The target is [ribosomal protein bS18]-alanine N-acetyltransferase from Alphaproteobacteria.

Target sequence: MISVIKKDAFGGLADLHARCFPRGWSSTELAQLAAEPGVIALSAGTPRAAGFILVRVALDEAEVLTLATDPDRRRAGIGRSLLAEALTEARHAGAKTAFLEVSDQNAAAISLYQSAGFVQGGRRRAYYPDGSDALVMEKTLGE

Starting nanobody, numbered sequentially along the chain: EVQLVESGGGLVQAGGSLRLSCVASGITIDNRYMAWYRQPPGNERDWVATILRLGDYYADSVKGRFTVSRDNAKNTLYLQMNSLEPEDTATYYCWDNRHRIWGQGTLVTVSS

Co-folded model of the target and the binder:
């Protein structure tokens, strides 16, 4: 079940994020992002979240800030479902276009975004701390 | 034109309750990303609560005391404020993210 993130859940989500990314975001950083205008924060799974997504809508653009799924609970389509629901919310919040950055080393995430209709529009060299590049991907949300 | 009009503010003693209303015109509020913000005297506007299709969430300072909701039939967003404290004193604003508009605000004063 996908729902909005409750305030007391960010500690557990920070732990999940750290398991997914070399530089995980703290619970404080996640909570601060969720408090910004236009931010959509959704999680999947109970009692322990199997994944979460943060998307920020500014003007008519949505940026996927992070999408993390529990590595031990992959294959359930959790990432796909989180992305679909977040983009639906983003359209309702006024977004016409979605953007994201993803490590060029993260083949699973790239495949997920491509299957969801994102296309690569650019590349940022050595963007991440481990020296990997960021692919810049975008999708038209319609309407 | 799109308008948001807040009401329901006033003077209340600490521990009391108020319900704020935000009546929308020119849009339907169903499923929309909407929020409440507040601006304490002499300070910047702070986030209070957000409501969207899949649920709602709150700033730490108001968690457990405030509830956001909407009545689609009346095209009205509500903020129920319980256990009010003097630090809740502020002008409260309704926000519609899609049109990036604020209401004119309604003043809440909490006396000790």
């Amino acid at each position: 079940m996908i729902s909005v993130i409750k305030k007391d859940a960010f500690g557990g989500l920070a732990d999940l994020h750290a398991r997914c990314f070399p530089r995980g975001w703290s619970s404080t950083e996640l909570a601060q992002l969720a408090a910004e205008p236009g931010v959509i924060a959704l999680s999947a799974g109970t009692p322990r979240a199997a994944g979460f997504i943060l998307v920020r809508v500014a003007l008519d653009e949505a940026e996927v800030l992070t999408l993390a799924t529990d590595p031990d609970r992959r294959r359930a389509g959790i990432g796909r479902s989180l992305l679909a629901e977040a983009l639906t919310e983003a359209r309702h919040a006024g977004a016409k276009t979605a953007f994201l950055e993803v490590s060029d080393q993260n083949a699973a995430a790239i495949s997920l975004y491509q299957s969801a209709g994102f296309v690569q529009g650019g590349r940022r060299r050595a963007y991440y701390p481990d020296g990997s590049d960021a692919l810049v991907m975008e999708k038209t949300l319609g309407e | 034109e799109v308008q948001l009009v807040e009401s329901g503010g006033g003077l209340v003693q600490a521990g009391g309750s108020l319900r704020l209303s935000c009546v929308a015109s020119g849009i339907t509020i169903d499923n929309r990303y909407m929020a409440w913000y507040r601006q304490p005297p002499g300070n910047e506007r702070d986030w209070v609560a957000t409501i969207l299709r899949l649920g709602d969430y709150y700033a730490d300072s108001v968690k457990g005391r405030f509830t956001v909701s909407r009545d689609n039939a009346k095209n009205t967003l509500y903020l129920q404020m319980n256990s009010l404290e003097p630090e809740d004193t502020a002008t409260y604003y309704c926000w519609d993210n899609r049109h990036r508009i604020w209401g004119q605000g309604t003043l809440v004063t909490v006396s000790s």

All structures and outcomes here were computed, and none has been tested by experiment.

The first variant combined L54N in the binder's CDR2 with R100Q in CDR3, and it was a poorer predicted binder. In the parent sequence, L54 lay against target L42 and E89, while R100 rested on target L59. The variant could not be placed reliably on the target. Both replacements reduced the hydrocarbon available for packing, but their effects could not be separated.

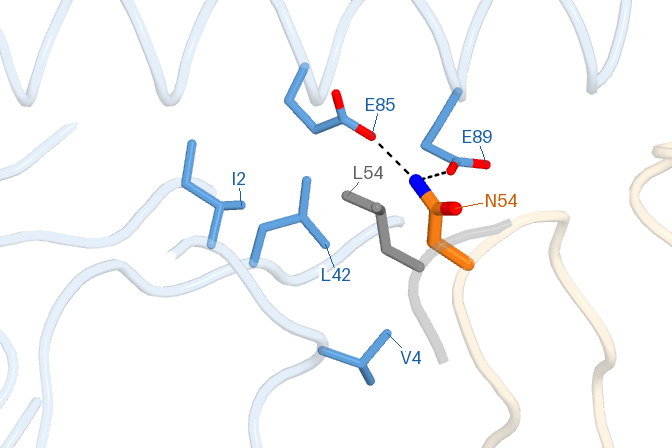
L54N near target V4, L42 and E89, with the old side chain gray, the new one orange and target residues blue. The close-ups each come from a single predicted structure, whose polar contacts are dashed; a bond that most other predictions lack is treated as absent in the text.

Y33E, in CDR1, was predicted to be harmful. The tyrosine had packed against target G38, V39, I40 and A93 and hydrogen-bonded to the backbone of G38 and V39. With glutamate, the binding position became uncertain. A negative charge was probably a poor substitute for an aromatic ring in this largely nonpolar patch.

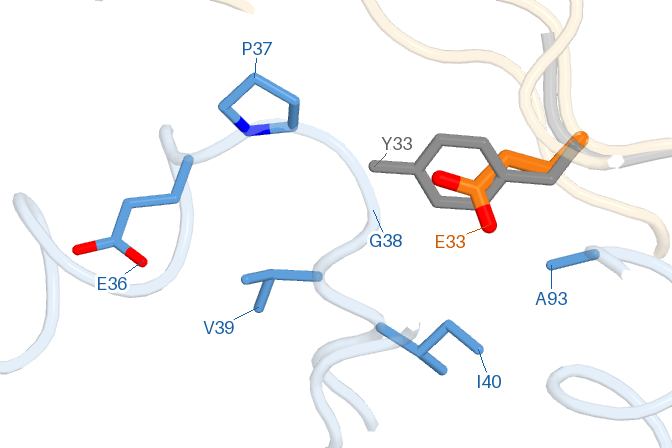
Y33E laid onto the parent's pose, near target G38, V39, I40 and A93.

L52I, in CDR2, brought a predicted gain and entered the parent sequence. Isoleucine touched the same target residues as leucine, V4 and E89, so the contacts alone did not explain the gain. Its branch closer to the backbone may have fitted the space more snugly.

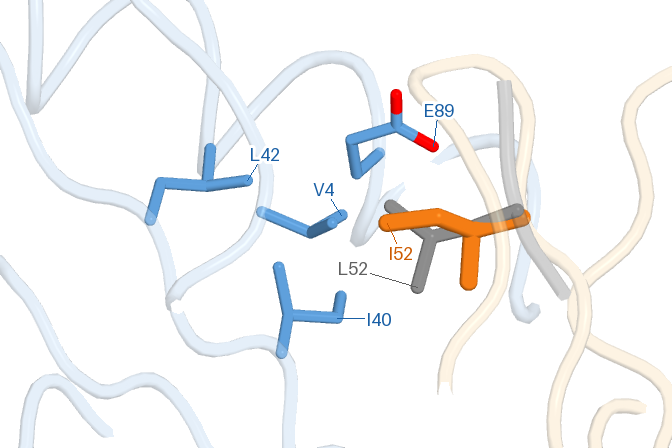
L52I beside target V4, I40, L42 and E89.

Pairing D56T in CDR2 with R98A in CDR3 gave a better predicted binder, and both were carried forward. Position 56 only grazed target V4 with either side chain. A98 gave up the arginine's packing against target A93 and G94 but kept the backbone-to-backbone hydrogen bond with A93, which needs no long side chain.

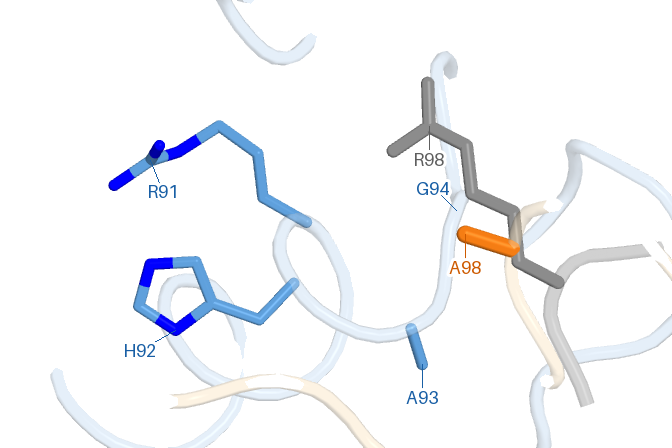
R98A near target R91, H92, A93 and G94.

The reversal T56D was predicted to be harmless but no help, so the parent sequence kept T56. Threonine had brushed target V4, and aspartate made no lasting contact. Since this variant retained A98 and fared about as well, the preceding gain most likely came from R98A.

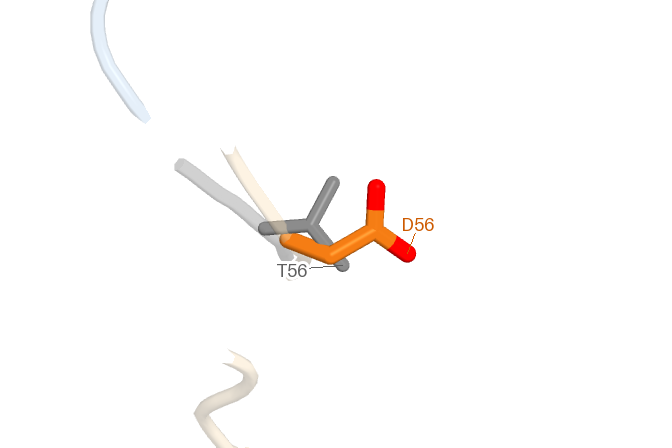
T56D, with no target residue close enough to be drawn.

Y33F together with R53D, in CDR2, produced a large predicted loss. Y33 had hydrogen-bonded to the backbone of target G38, and R53 had formed salt bridges with E85 and E89 on a target helix. No dependable pose emerged for the variant. Phenylalanine lacks the hydroxyl, and aspartate would bring negative charge toward the glutamates, so either could have contributed.

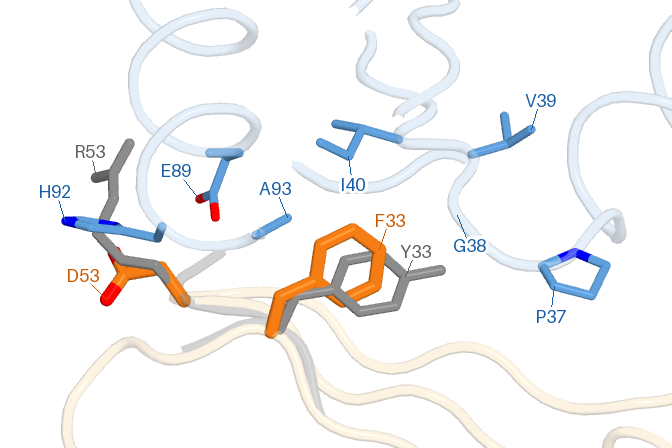
Y33F and R53D laid onto the parent's pose, near target G38, I40, E89 and A93.

Combining Y33F with L54V made a much poorer predicted binder, again without a trustworthy pose. Besides the missing hydroxyl at 33, the shorter valine may have failed to reach target L42 as leucine had. Phenylalanine had now appeared with different partners, but its own effect remained unknown.

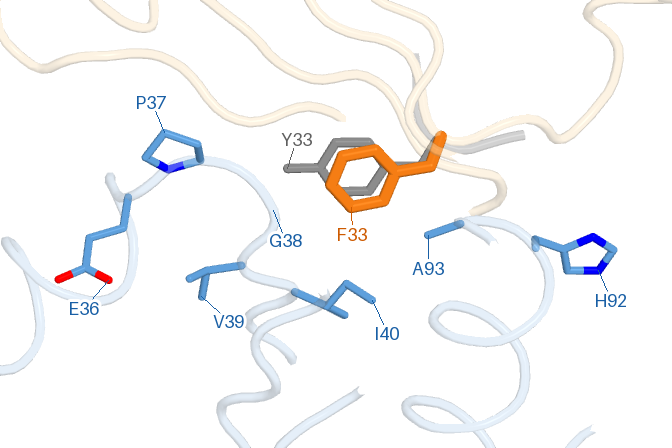
Y33F near target G38, V39, I40 and A93.

I52M with N97D, in CDR3, was predicted to be very harmful. I52 had sat against target V4 and E89, and N97 had hydrogen-bonded to the backbone of A93 at the end of the helix. The variant's placement was unresolved. Aspartate cannot donate a hydrogen bond to a backbone carbonyl as asparagine can, and flexible methionine may have fitted less well than isoleucine.

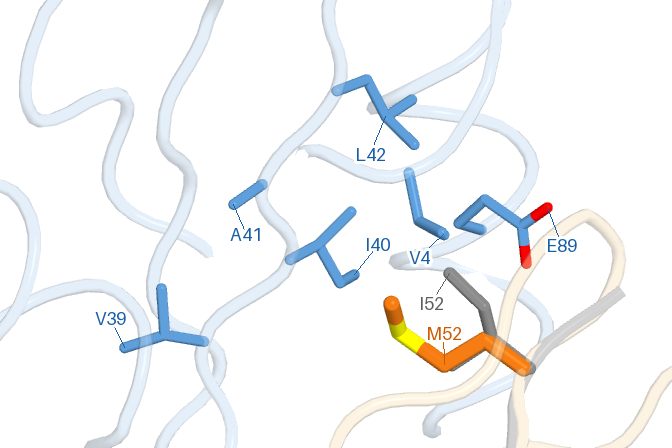
I52M laid onto the parent's pose, near target V4, I40, L42 and E89.

The neighboring CDR2 replacements G55N and T56N led to a large predicted loss. Both original residues had only skimmed target V4, so their contacts did little to explain why the variant had no reliable pose. Glycine allows unusually tight turns, and a side chain at 55 may have disturbed the loop that presents I52, R53 and L54.

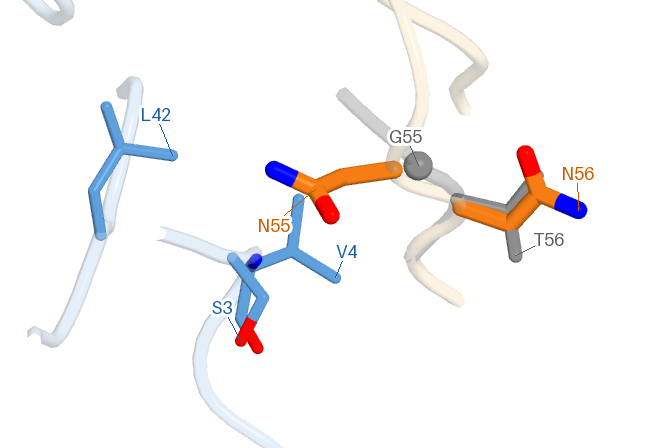
G55N and T56N laid onto the parent's pose, near target S3, V4 and L42.

N31Q in CDR1 and Y57K in CDR2 were predicted to be helpful together, and both joined the parent sequence. Q31 kept the packing against target H92 and added a hydrogen bond to it through the binder's backbone. Y57 had touched target V4 and bonded to the backbone of A41, whereas K57 bonded to the backbone of A34, E36 and V39, where a helix turns into a strand. Lysine's flexible chain and charged amino group are well suited to such a cluster of carbonyl oxygens.

In the binder's framework, W47 gained contact with target P37, and D60 lost contact with target K7. Neither replacement was tested alone, so the credit belonged to the pair.

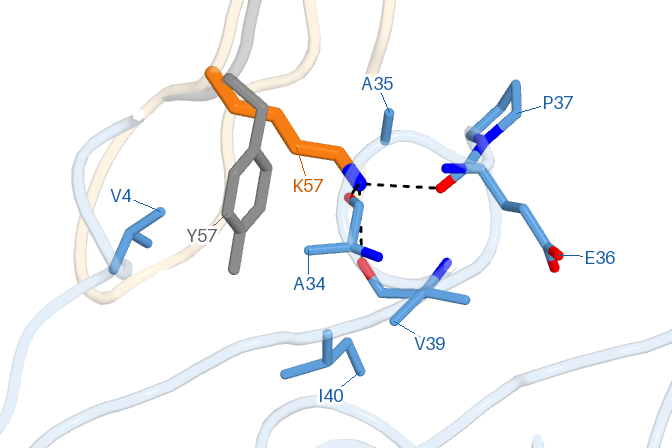
Y57K near target V4, A34, E36 and V39.

R100K yielded a poorer predicted binder. Lysine still lay against target L59 and kept the positive charge, leaving no obvious cause in the contacts. Arginine's broad, flat guanidinium group may have covered that surface better.

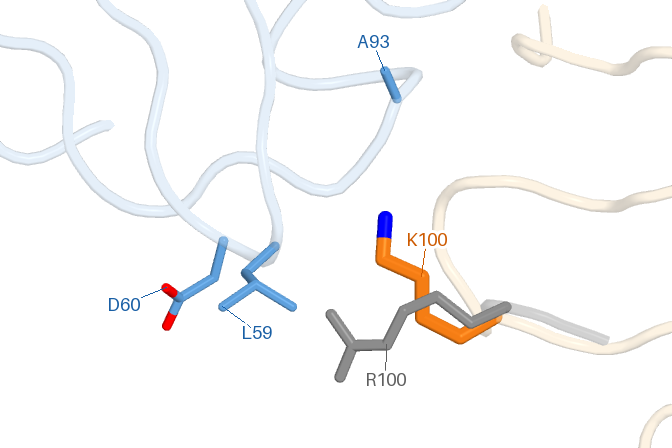
R100K near target L59, D60 and A93.

With R53Q came a large predicted loss. The binder's backbone still hydrogen-bonded to target E89, but the salt bridges with E85 and E89 disappeared, as did the packing against E89. Neutral glutamine apparently could not stand in for a long, positive side chain beside this acidic helix face.

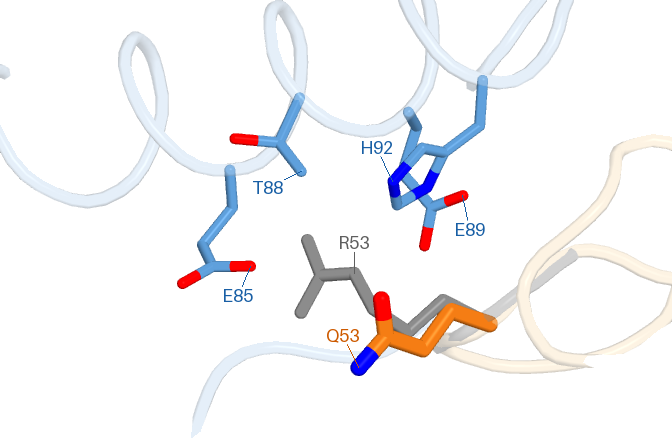
R53Q facing target E85, T88, E89 and H92.

R53N was likewise predicted to be very harmful. The shorter asparagine made only glancing contact with target E89, losing the backbone hydrogen bond as well as the salt bridges. Binder K63 also parted from target K7, hinting at a wider shift across the interface.

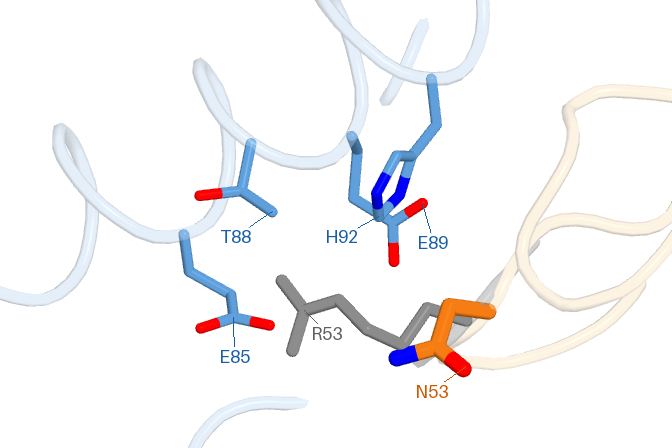
R53N facing target E85, T88, E89 and H92.

A variant carrying Y33N and L54T was a far poorer predicted binder. In this parent sequence, Y33 packed against target I40 and A93 and bonded to the backbone of P37, while L54 still met L42 and E89. The variant had no well-defined position. Smaller polar side chains probably left these nonpolar surfaces poorly covered.

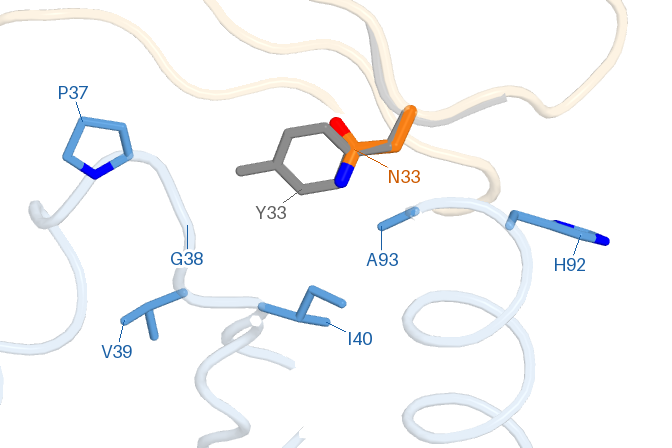
Y33N laid onto the parent's pose, near target P37, I40 and A93.

R53V caused a large predicted loss. As with glutamine, the binder's backbone hydrogen bond to target E89 survived while the salt bridges and packing went. Polar and hydrophobic substitutes had fared similarly, suggesting that arginine's charge and reach were what mattered.

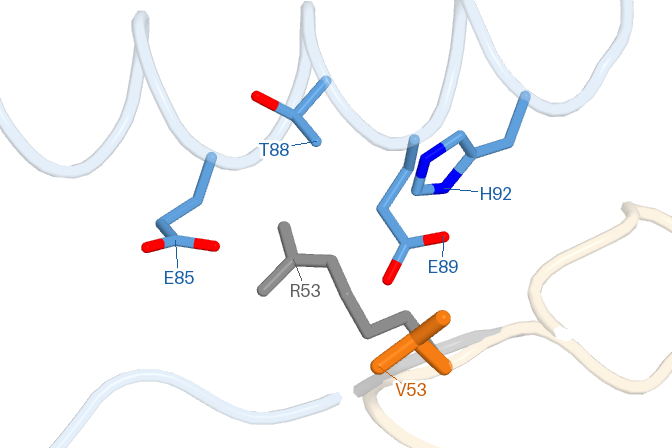
R53V facing target E85, T88, E89 and H92.

H99G, in CDR3, was predicted to be helpful and was kept. Neither histidine nor glycine made sustained contact with the target, but the adjacent A98 gained packing against target A93. The effect was probably indirect, with glycine letting the loop settle closer to the helix end.

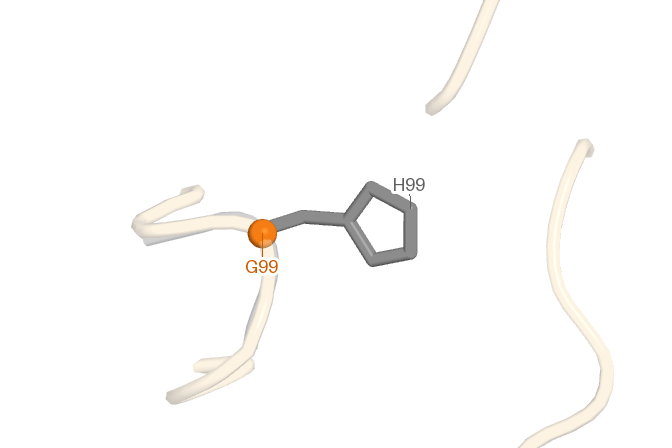
H99G, with no target residue close enough to be drawn.

The best design carried N31Q, L52I, D56T, Y57K, R98A and H99G. It was a far better predicted binder than the starting nanobody, and its interface was modelled with confidence.

Final sequence: EVQLVESGGGLVQAGGSLRLSCVASGITIDQRYMAWYRQPPGNERDWVATIIRLGTKYADSVKGRFTVSRDNAKNTLYLQMNSLEPEDTATYYCWDNAGRIWGQGTLVTVSS

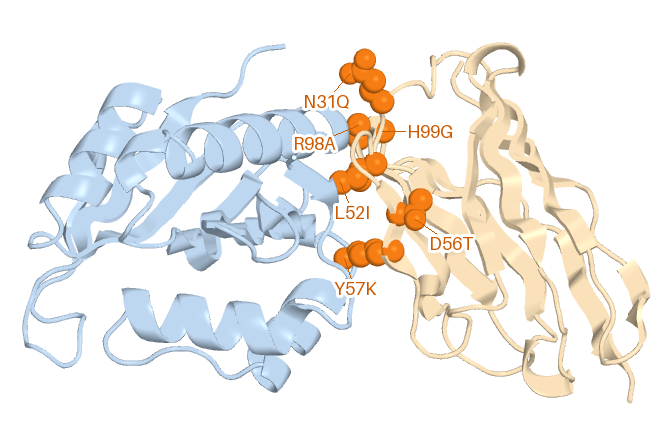
The final complex, with the target pale blue, the binder pale orange and side chains that differ from the start shown as orange spheres.

For this target, the predictions favored arginine at binder position 53, paired with target E85 and E89, and nonpolar packing around it: I52 against V4, L54 against L42, and the ring of Y33 against I40 and A93. They also favored backbone hydrogen bonds at the helix end, from binder Q31 to H92 and from N97 and A98 to A93, with small residues at 98 and 99. Lysine at 57, introduced alongside Q31, suited the target's backbone around A34, E36 and V39. At the edges, binder R100 covered target L59, W47 met P37, and D60 and K63 engaged K7, with D60 forming a salt bridge. Position 56 accepted threonine or aspartate.

The predictions argued most clearly against neutral residues at 53, and also against glutamate at 33 and lysine at 100. Shortening L54, removing the hydroxyl of Y33, putting methionine at 52 or an acid at 53 or 97, and placing asparagine at 55 and 56 were disfavored too, though only in paired replacements.